# Shaping a nanobody against a DUF5666 domain

Let's begin with a phenylalanine. It sits on a strand of our target, a DUF5666 domain-containing protein from Sphingomonadaceae, in a patch where hydrophobic side chains mingle with lysines and arginines. Every structure and binding outcome here is computed rather than measured.

Our target: MKFKTLSIALALIATPALAHGDDKPRHGGQVVEVGETVFELVRAPAGVSLYVMEDGDEVPAAGMMGKLFVTTGAQRSEIVLTPAAKNQFVAKGAKIAVGSKVGVLLIDRKTQARQTATFAVK

Our starting nanobody: QVQLVESGGGLAKPGGSLRLSCVATGTINSRGIMGWYRQAPGKDRELVAEILTKDQGMYADSVKGRFTISRDDAKNAVYLQMSDLKSEDTAVYYCNILIFDVSPGGMRVTDYWGQGTRVTVSS

Backbone model:
């Protein structure tokens, strides 16, 4: 019958919605806002973290799952995110180079709602 | 170009089992989420199960405990093991693969769908 074309909607959302500009990073990382959702990517020696806020509230990482899709030059890789405390997702030991493009996919396990974002790592 | 080839549908009795398979071919630069949807006559398509990593599957409430989704990334394949089949499981089952392509120009997310494989559960 009718198919919902998720690819079309997601491709159109790739345009950043920075109506207010970037919020100050809460964890010293890089911030991207998509609609009411704020993503913060933190690259540290021990690994990579992603923090999620929605409308000023922490979005619990528990009950969600996620993956990063990283493109560095011609190389492509995937990084599995693990929920940690509060609104933090972690990938221990993961490295993301400056100049990389990073796609974010988060999925709520209960509702199957999907969230996407993209970072240009500086 | 990605193409999906589904197999494993057919006729089953209530309480029976079927295994659906979906193999993706073509250029697959990233493997996002893979899943199975179904559509019964006169109804909207609904999610059955989807899987992000080999260890992270999700299921519709109506199939929890009866269906198991799995993926084999080396074969670009996703499987649905259906057990304890019921008449309400009768539907066309569609394989779905969501592929992320991240480039200097941005992120492109594309859904690919199979042609469907029919599952009929009848006494």
């Amino acid at each position: 019958m009718k198919f919902k074309t998720l690819s079309i909607a997601l491709a159109l959302i790739a345009t950043p919605a920075l109506a207010h500009g970037d919020d100050k990073p809460r964890h010293g990382g890089q911030v991207v806002e998509v609609g009411e959702t704020v993503f913060e990517l933190v690259r540290a020696p021990a690994g990579v973290s992603l923090y999620v806020m929605e409308d000023g509230d922490e979005v619990p990482a528990a009950g969600m799952m996620g993956k990063l899709f990283v493109t560095t030059g011609a190389q492509r890789s995937e990084i599995v995110l693990t929920p940690a405390a509060k609104n933090q997702f972690v990938a221990k030991g993961a490295k993301i180079a400056v100049g990389s493009k990073v796609g974010v996919l988060l999925i709520d396990r209960k509702t199957q709602a999907r969230q996407t974002a993209t970072f240009a790592v500086k | 170009q990605v193409q999906l080839v589904e197999s494993g549908g057919g006729l089953a009795k209530p309480g029976g089992s079927l295994r659906l398979s979906c193999v993706a071919t073509g250029t697959i630069n990233s493997r996002g989420i893979m899943g199975w949807y179904r559509q019964a006559p006169g109804k909207d398509r609904e999610l059955v199960a989807e899987i992000l990593t080999k260890d992270q599957g999700m299921y519709a409430d109506s199939v929890k405990g009866r269906f198991t989704i799995s993926r084999d990334d080396a074969k670009n394949a996703v499987y649905l093991q259906m057990s304890d089949l019921k008449s309400e499981d009768t539907a066309v089952y569609y394989c779905n693969i969501l592929i992320f392509d991240v480039s200097p120009g941005g992120m492109r997310v594309t859904d690919y769908w199979g042609q469907g494989t029919r599952v009929t559960v009848s006494s």

We number each chain sequentially, without an antibody scheme. That phenylalanine is target Phe69, and at the outset the binder's Phe100 and Val102, both in CDR3, rest against it.

## 1. p.Met58Asn

In this binder, p.Met58Asn is predicted to boost binding. In CDR2, methionine lies against target Met65, Ile107 and Arg109. Asparagine keeps only Arg109 but hydrogen-bonds to its backbone, which may anchor the loop more precisely. The pose also shifts: binder Gln56 bonds to the backbone of target Leu81, and binder Glu50 trades its salt bridge with target Arg114 for contact with Met65. This variant becomes the current lead.

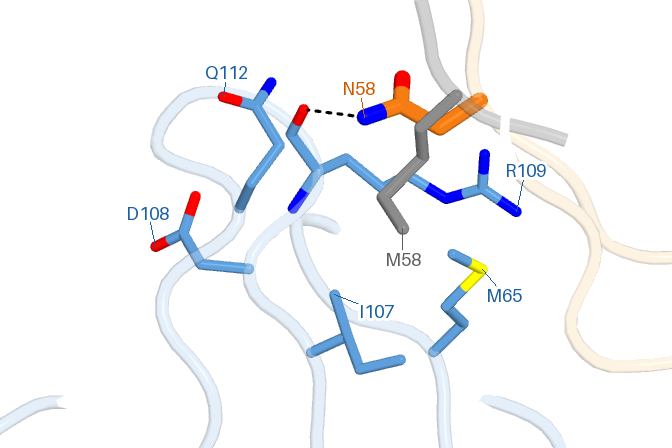
Here is p.Met58Asn, old side chain gray and new orange, with target residues including Met65, Ile107 and Arg109 in blue. Throughout, dashed lines are the polar contacts of just the one model drawn; some don't hold up in repeat predictions, and the text doesn't count them.

## 2. p.Ile33Asp + p.Leu52Tyr

Here's the takeaway for p.Ile33Asp + p.Leu52Tyr: predicted binding deteriorates sharply. In the lead, CDR1's Ile33 touches target Ile107, while CDR2's Leu52 lies along target Met65, Gly66 and Lys67. The variant cannot be placed reliably, so we have no new contacts to read. Charge beside a hydrophobic residue, or extra bulk, could be responsible.

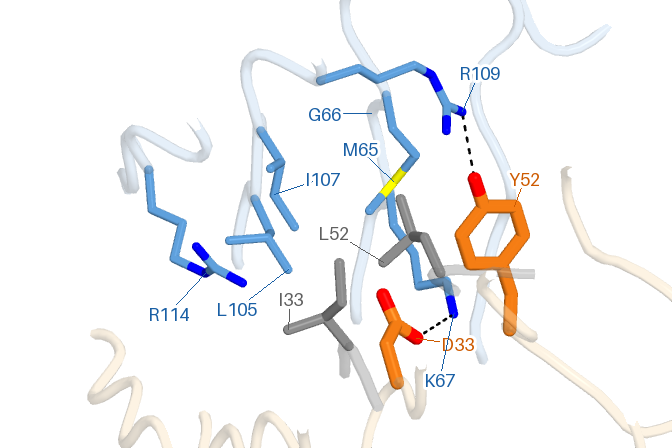
We see p.Ile33Asp + p.Leu52Tyr with target Met65, Lys67 and Ile107.

## 3. p.Thr53Ser + p.Val102Ile

The p.Thr53Ser + p.Val102Ile variant is expected to leave this binder better able to bind the target. Serine preserves CDR2's contact with target Val80. In CDR3, isoleucine gives up valine's backbone hydrogen bond to target Arg76, keeps Lys101, and reaches Phe69 and the target's own Val102. Fuller hydrophobic packing plausibly helps, though we cannot separate the substitutions. Both enter the lead.

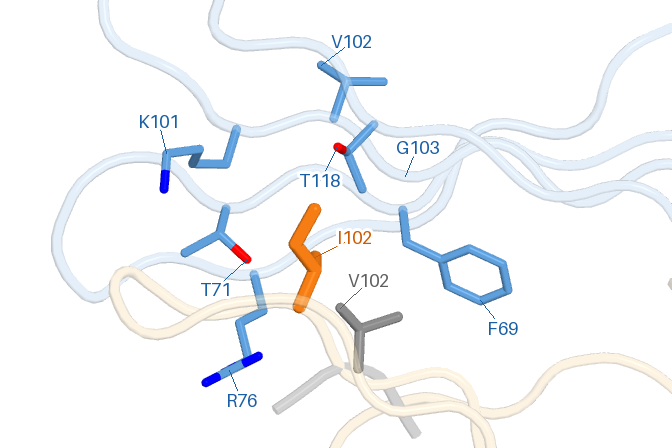
This is p.Val102Ile among target Phe69, Lys101 and Val102.

## 4. p.Gly32His + p.Asp111Glu

The computed binding outcome for p.Gly32His + p.Asp111Glu, against the current lead, is a loss. CDR1's Gly32 grazes target Lys67, Phe69 and Leu105, and CDR3's Asp111 forms a salt bridge with target Arg114. Neither replacement holds a lasting contact, even though glutamate keeps the charge. The pose moves and CDR1 changes partners, perhaps to accommodate histidine.

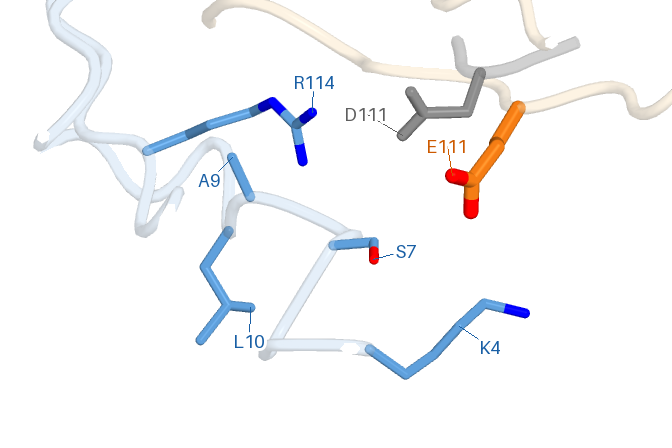
Here p.Asp111Glu appears with target Leu10 and Arg114.

## 5. p.Glu50Asp + p.Asp111Leu

As modelled, p.Glu50Asp + p.Asp111Leu renders the binder far less potent at binding than the current lead. Shortening CDR2's Glu50 leaves it only brushing target Met65, and leucine at binder position 111 cannot sustain the salt bridge to target Arg114. Both variants that remove Asp111 suffer, which suggests the bridge matters, but neither isolates it.

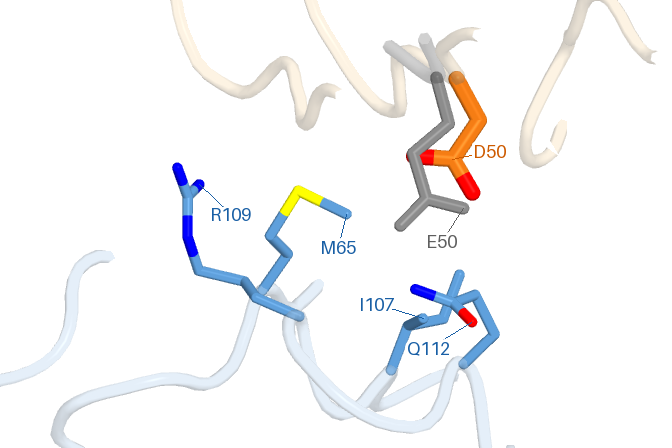
We see p.Glu50Asp with target Met65 and Gln112.

## 6. p.Pro104His

The binder is altered by p.Pro104His, and its predicted grip stays about as it was. In CDR3, proline's backbone hydrogen-bonds to target Lys101, which histidine scarcely reaches. That bond appears dispensable. With no gain, the lead keeps proline.

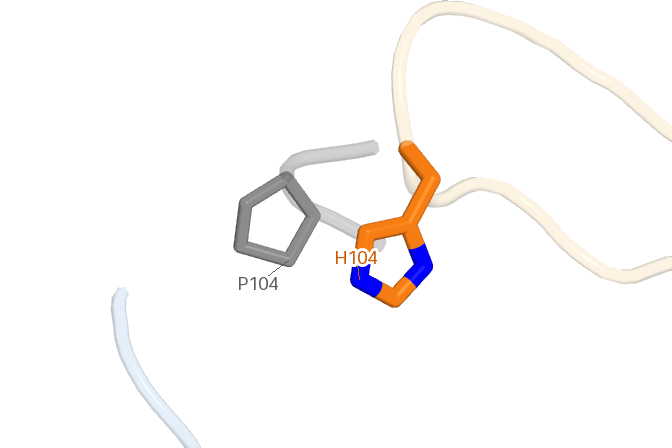
For p.Pro104His, the old binder is laid onto the new pose, with no target residue near enough to draw.

## 7. p.Glu50Gln + p.Leu98Asn

In this binder, p.Glu50Gln + p.Leu98Asn does not appreciably alter predicted binding. Glutamine rests on target Met65 just as glutamate does, so reach may count for more than charge here. In CDR3, asparagine loses most of leucine's contact with target Arg114, at no evident net cost. The lead stands.

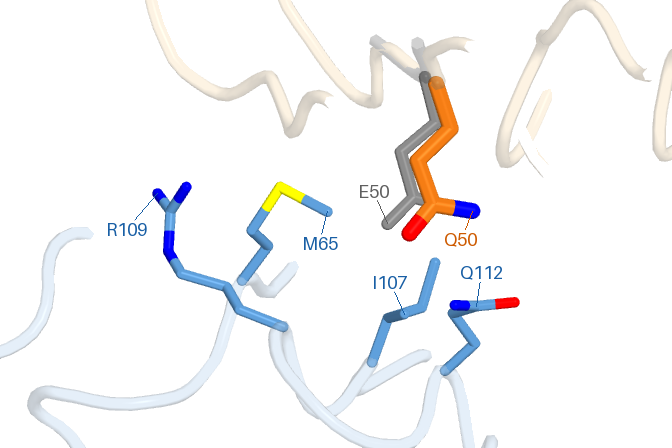
This is p.Glu50Gln with target Met65, Ile107 and Gln112.

## 8. p.Asn29Ala + p.Pro104Arg

Here's the takeaway for p.Asn29Ala + p.Pro104Arg: computed binding holds steady. Trimming CDR1's Asn29 largely removes its packing against target Arg76, and arginine at binder position 104 loses the backbone bond to target Lys101. Both contacts look peripheral, and neither substitution is kept.

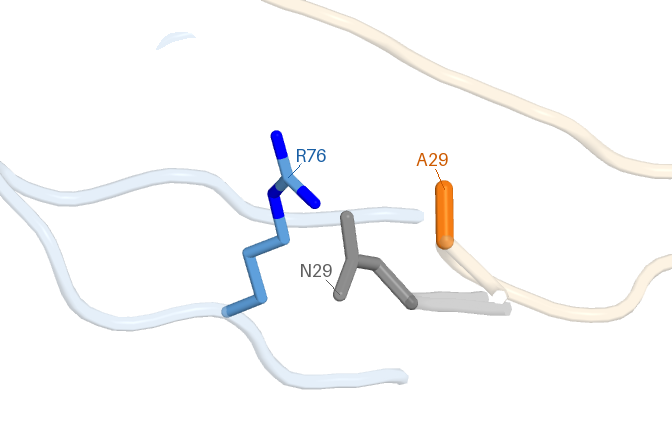
Here p.Asn29Ala appears beside target Arg76.

## 9. p.Gly32Thr

The p.Gly32Thr variant is predicted to leave this binder far less able to bind. Threonine only skims target Lys67 and Glu78, so look at its CDR1 neighbours. Binder Asn29 leaves target Arg76, and binder Arg31 loses its backbone hydrogen bond to target Lys67. Glycine probably permits a loop shape, or a close approach, that a side chain obstructs.

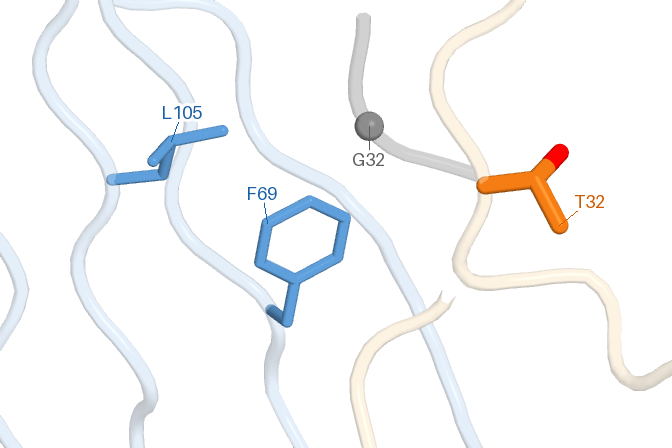
We see p.Gly32Thr with target Phe69 and Leu105.

## 10. p.Phe100Tyr + p.Val109Ser

Against the current lead, the modelled binding outcome for p.Phe100Tyr + p.Val109Ser is a wash. Binder Phe100 covers target Phe69, Gly103, Val104, Leu105 and Thr116, whereas tyrosine here retains Phe69 and Leu105. Further along CDR3, serine drops valine's faint touch on target Thr116. Binder Met107 picks up target Phe69 and Gly103, possibly compensating. The lead is unchanged.

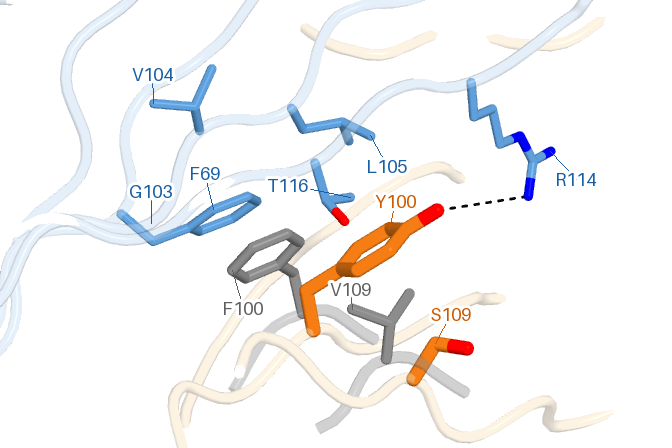
This is p.Phe100Tyr + p.Val109Ser with target Phe69, Leu105 and Thr116.

## 11. p.Ile33Leu + p.Met107His

By prediction, p.Ile33Leu + p.Met107His renders the binder more potent at binding than the current lead. Leucine preserves the hydrophobic contact with target Ile107. In CDR3, methionine simply leans on target Thr116, while histidine packs against Thr116 and Ala117 and hydrogen-bonds to Thr116 and Thr118. A polar ring seems well suited to these threonines, although either substitution could supply the gain. We carry both forward.

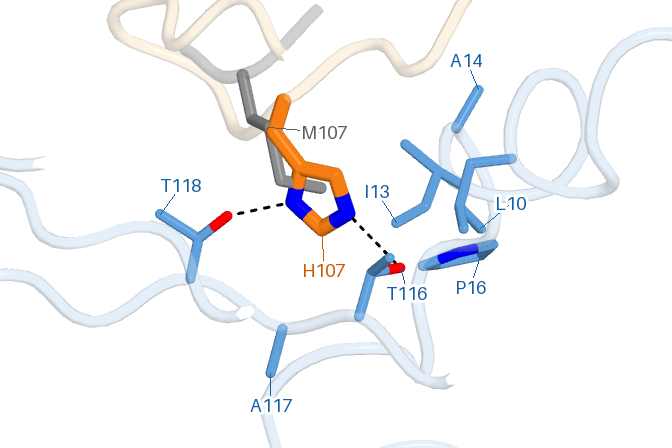
Here p.Met107His appears with target Thr116, Ala117 and Thr118.

## 12. p.Leu52Phe + p.His107Tyr

The binder is altered by p.Leu52Phe + p.His107Tyr, and its computed grip is greatly loosened. Phenylalanine keeps leucine's contacts and adds target Leu105 and Ile107. Tyrosine keeps the hydrogen bond to target Thr116 but loses the one to Thr118. These contacts hardly explain so large a drop. Recall, though, that variant 2 also puts a ring at binder position 52, so space there may be limited.

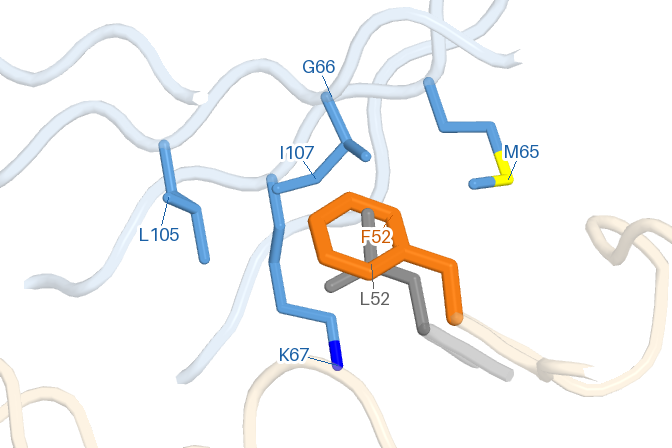
We see p.Leu52Phe with target Met65, Lys67, Leu105 and Ile107.

## 13. p.Leu98Glu + p.His107Met

In this binder, p.Leu98Glu + p.His107Met leaves expected binding about the same. Glutamate turns a packing contact with target Arg114 into a salt bridge, while methionine forfeits the hydrogen bonds to target Thr116 and Thr118. A gain may cancel a loss, or both effects may be small. The lead stays put.

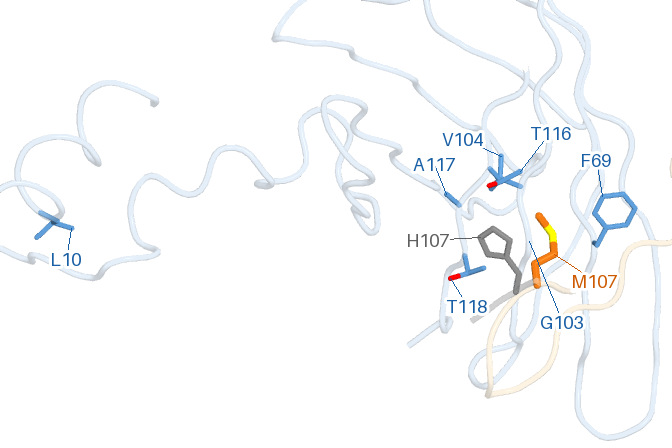
This is p.His107Met with target Gly103, Thr116 and Thr118.

## 14. p.Gly32Thr + p.His107Met

Here's the takeaway for p.Gly32Thr + p.His107Met: modelled binding deteriorates. Methionine still lies on target Thr116 and Ala117, without histidine's hydrogen bonds. Threonine makes only glancing contact, and binder Arg31 again loses its backbone bond to target Lys67. That echo of variant 9 makes threonine the likelier cause.

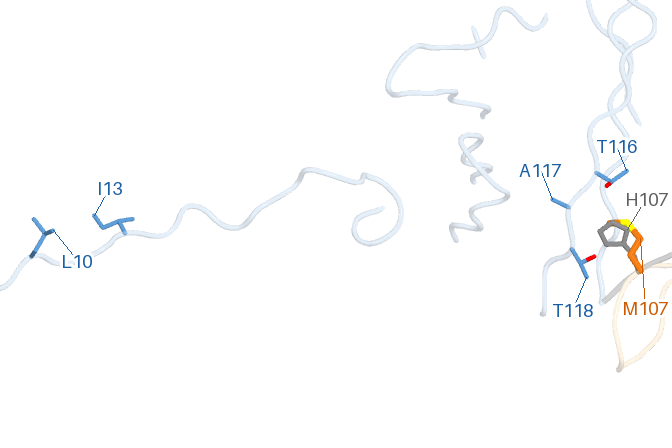
Here p.His107Met appears with target Thr116, Ala117 and Thr118.

## 15. p.Phe100Tyr

The p.Phe100Tyr variant is expected to leave this binder about as able to bind as the current lead. Tyrosine keeps all of phenylalanine's packing and adds hydrogen bonds to the backbones of target Val104 and Ala117. Those bonds may merely repay the cost of taking a hydroxyl out of water. Phenylalanine stays.

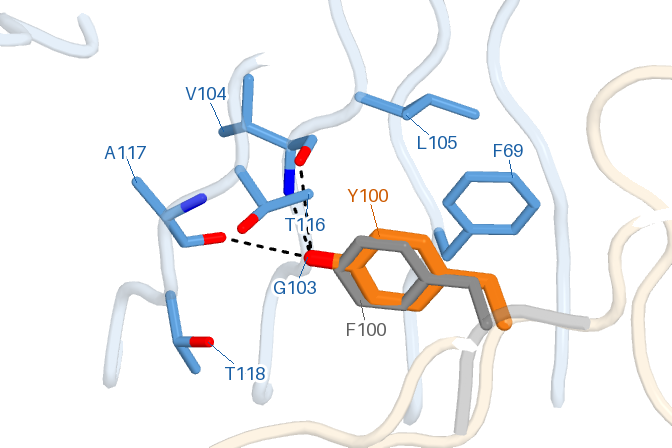
We see p.Phe100Tyr with target Phe69, Val104 and Ala117.

## What this target wants

Our best design is variant 11, carrying p.Ile33Leu + p.Thr53Ser + p.Met58Asn + p.Val102Ile + p.Met107His. It is predicted to bind far better than the start, with a confidently modelled interface.

Its sequence: QVQLVESGGGLAKPGGSLRLSCVATGTINSRGLMGWYRQAPGKDRELVAEILSKDQGNYADSVKGRFTISRDDAKNAVYLQMSDLKSEDTAVYYCNILIFDISPGGHRVTDYWGQGTRVTVSS

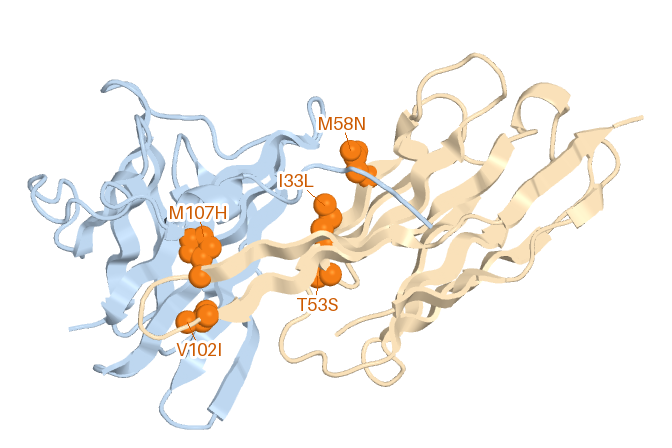
The final complex shows the target in pale blue, the binder in pale orange, and side chains changed from the start as orange spheres.

So what do the predictions favor? Over target Phe69 and Leu105, they favor an aromatic ring at binder position 100, either phenylalanine or tyrosine, with isoleucine nearby at 102. Toward target Ile107 and the strand from Met65 to Lys67, they favor aliphatic side chains at binder positions 33 and 52.

Around that hydrophobic centre, they favor well-placed polar groups. Binder Asn58, bonding to the backbone of target Arg109, is the one improvement isolated by a single substitution. Binder Asp111 opposite target Arg114, and binder His107 opposite the threonines, have support only from paired changes. Binder position 50 accepts glutamate or glutamine, and 29 and 104 look forgiving.

Finally, the predictions argue against replacing binder Gly32 and, less directly, against a ring at 52, a charge at 33, a shorter side chain at 50 or the loss of Asp111. Extra contacts alone do not ensure better predicted binding, and a glycine that scarcely meets the target can be well worth keeping.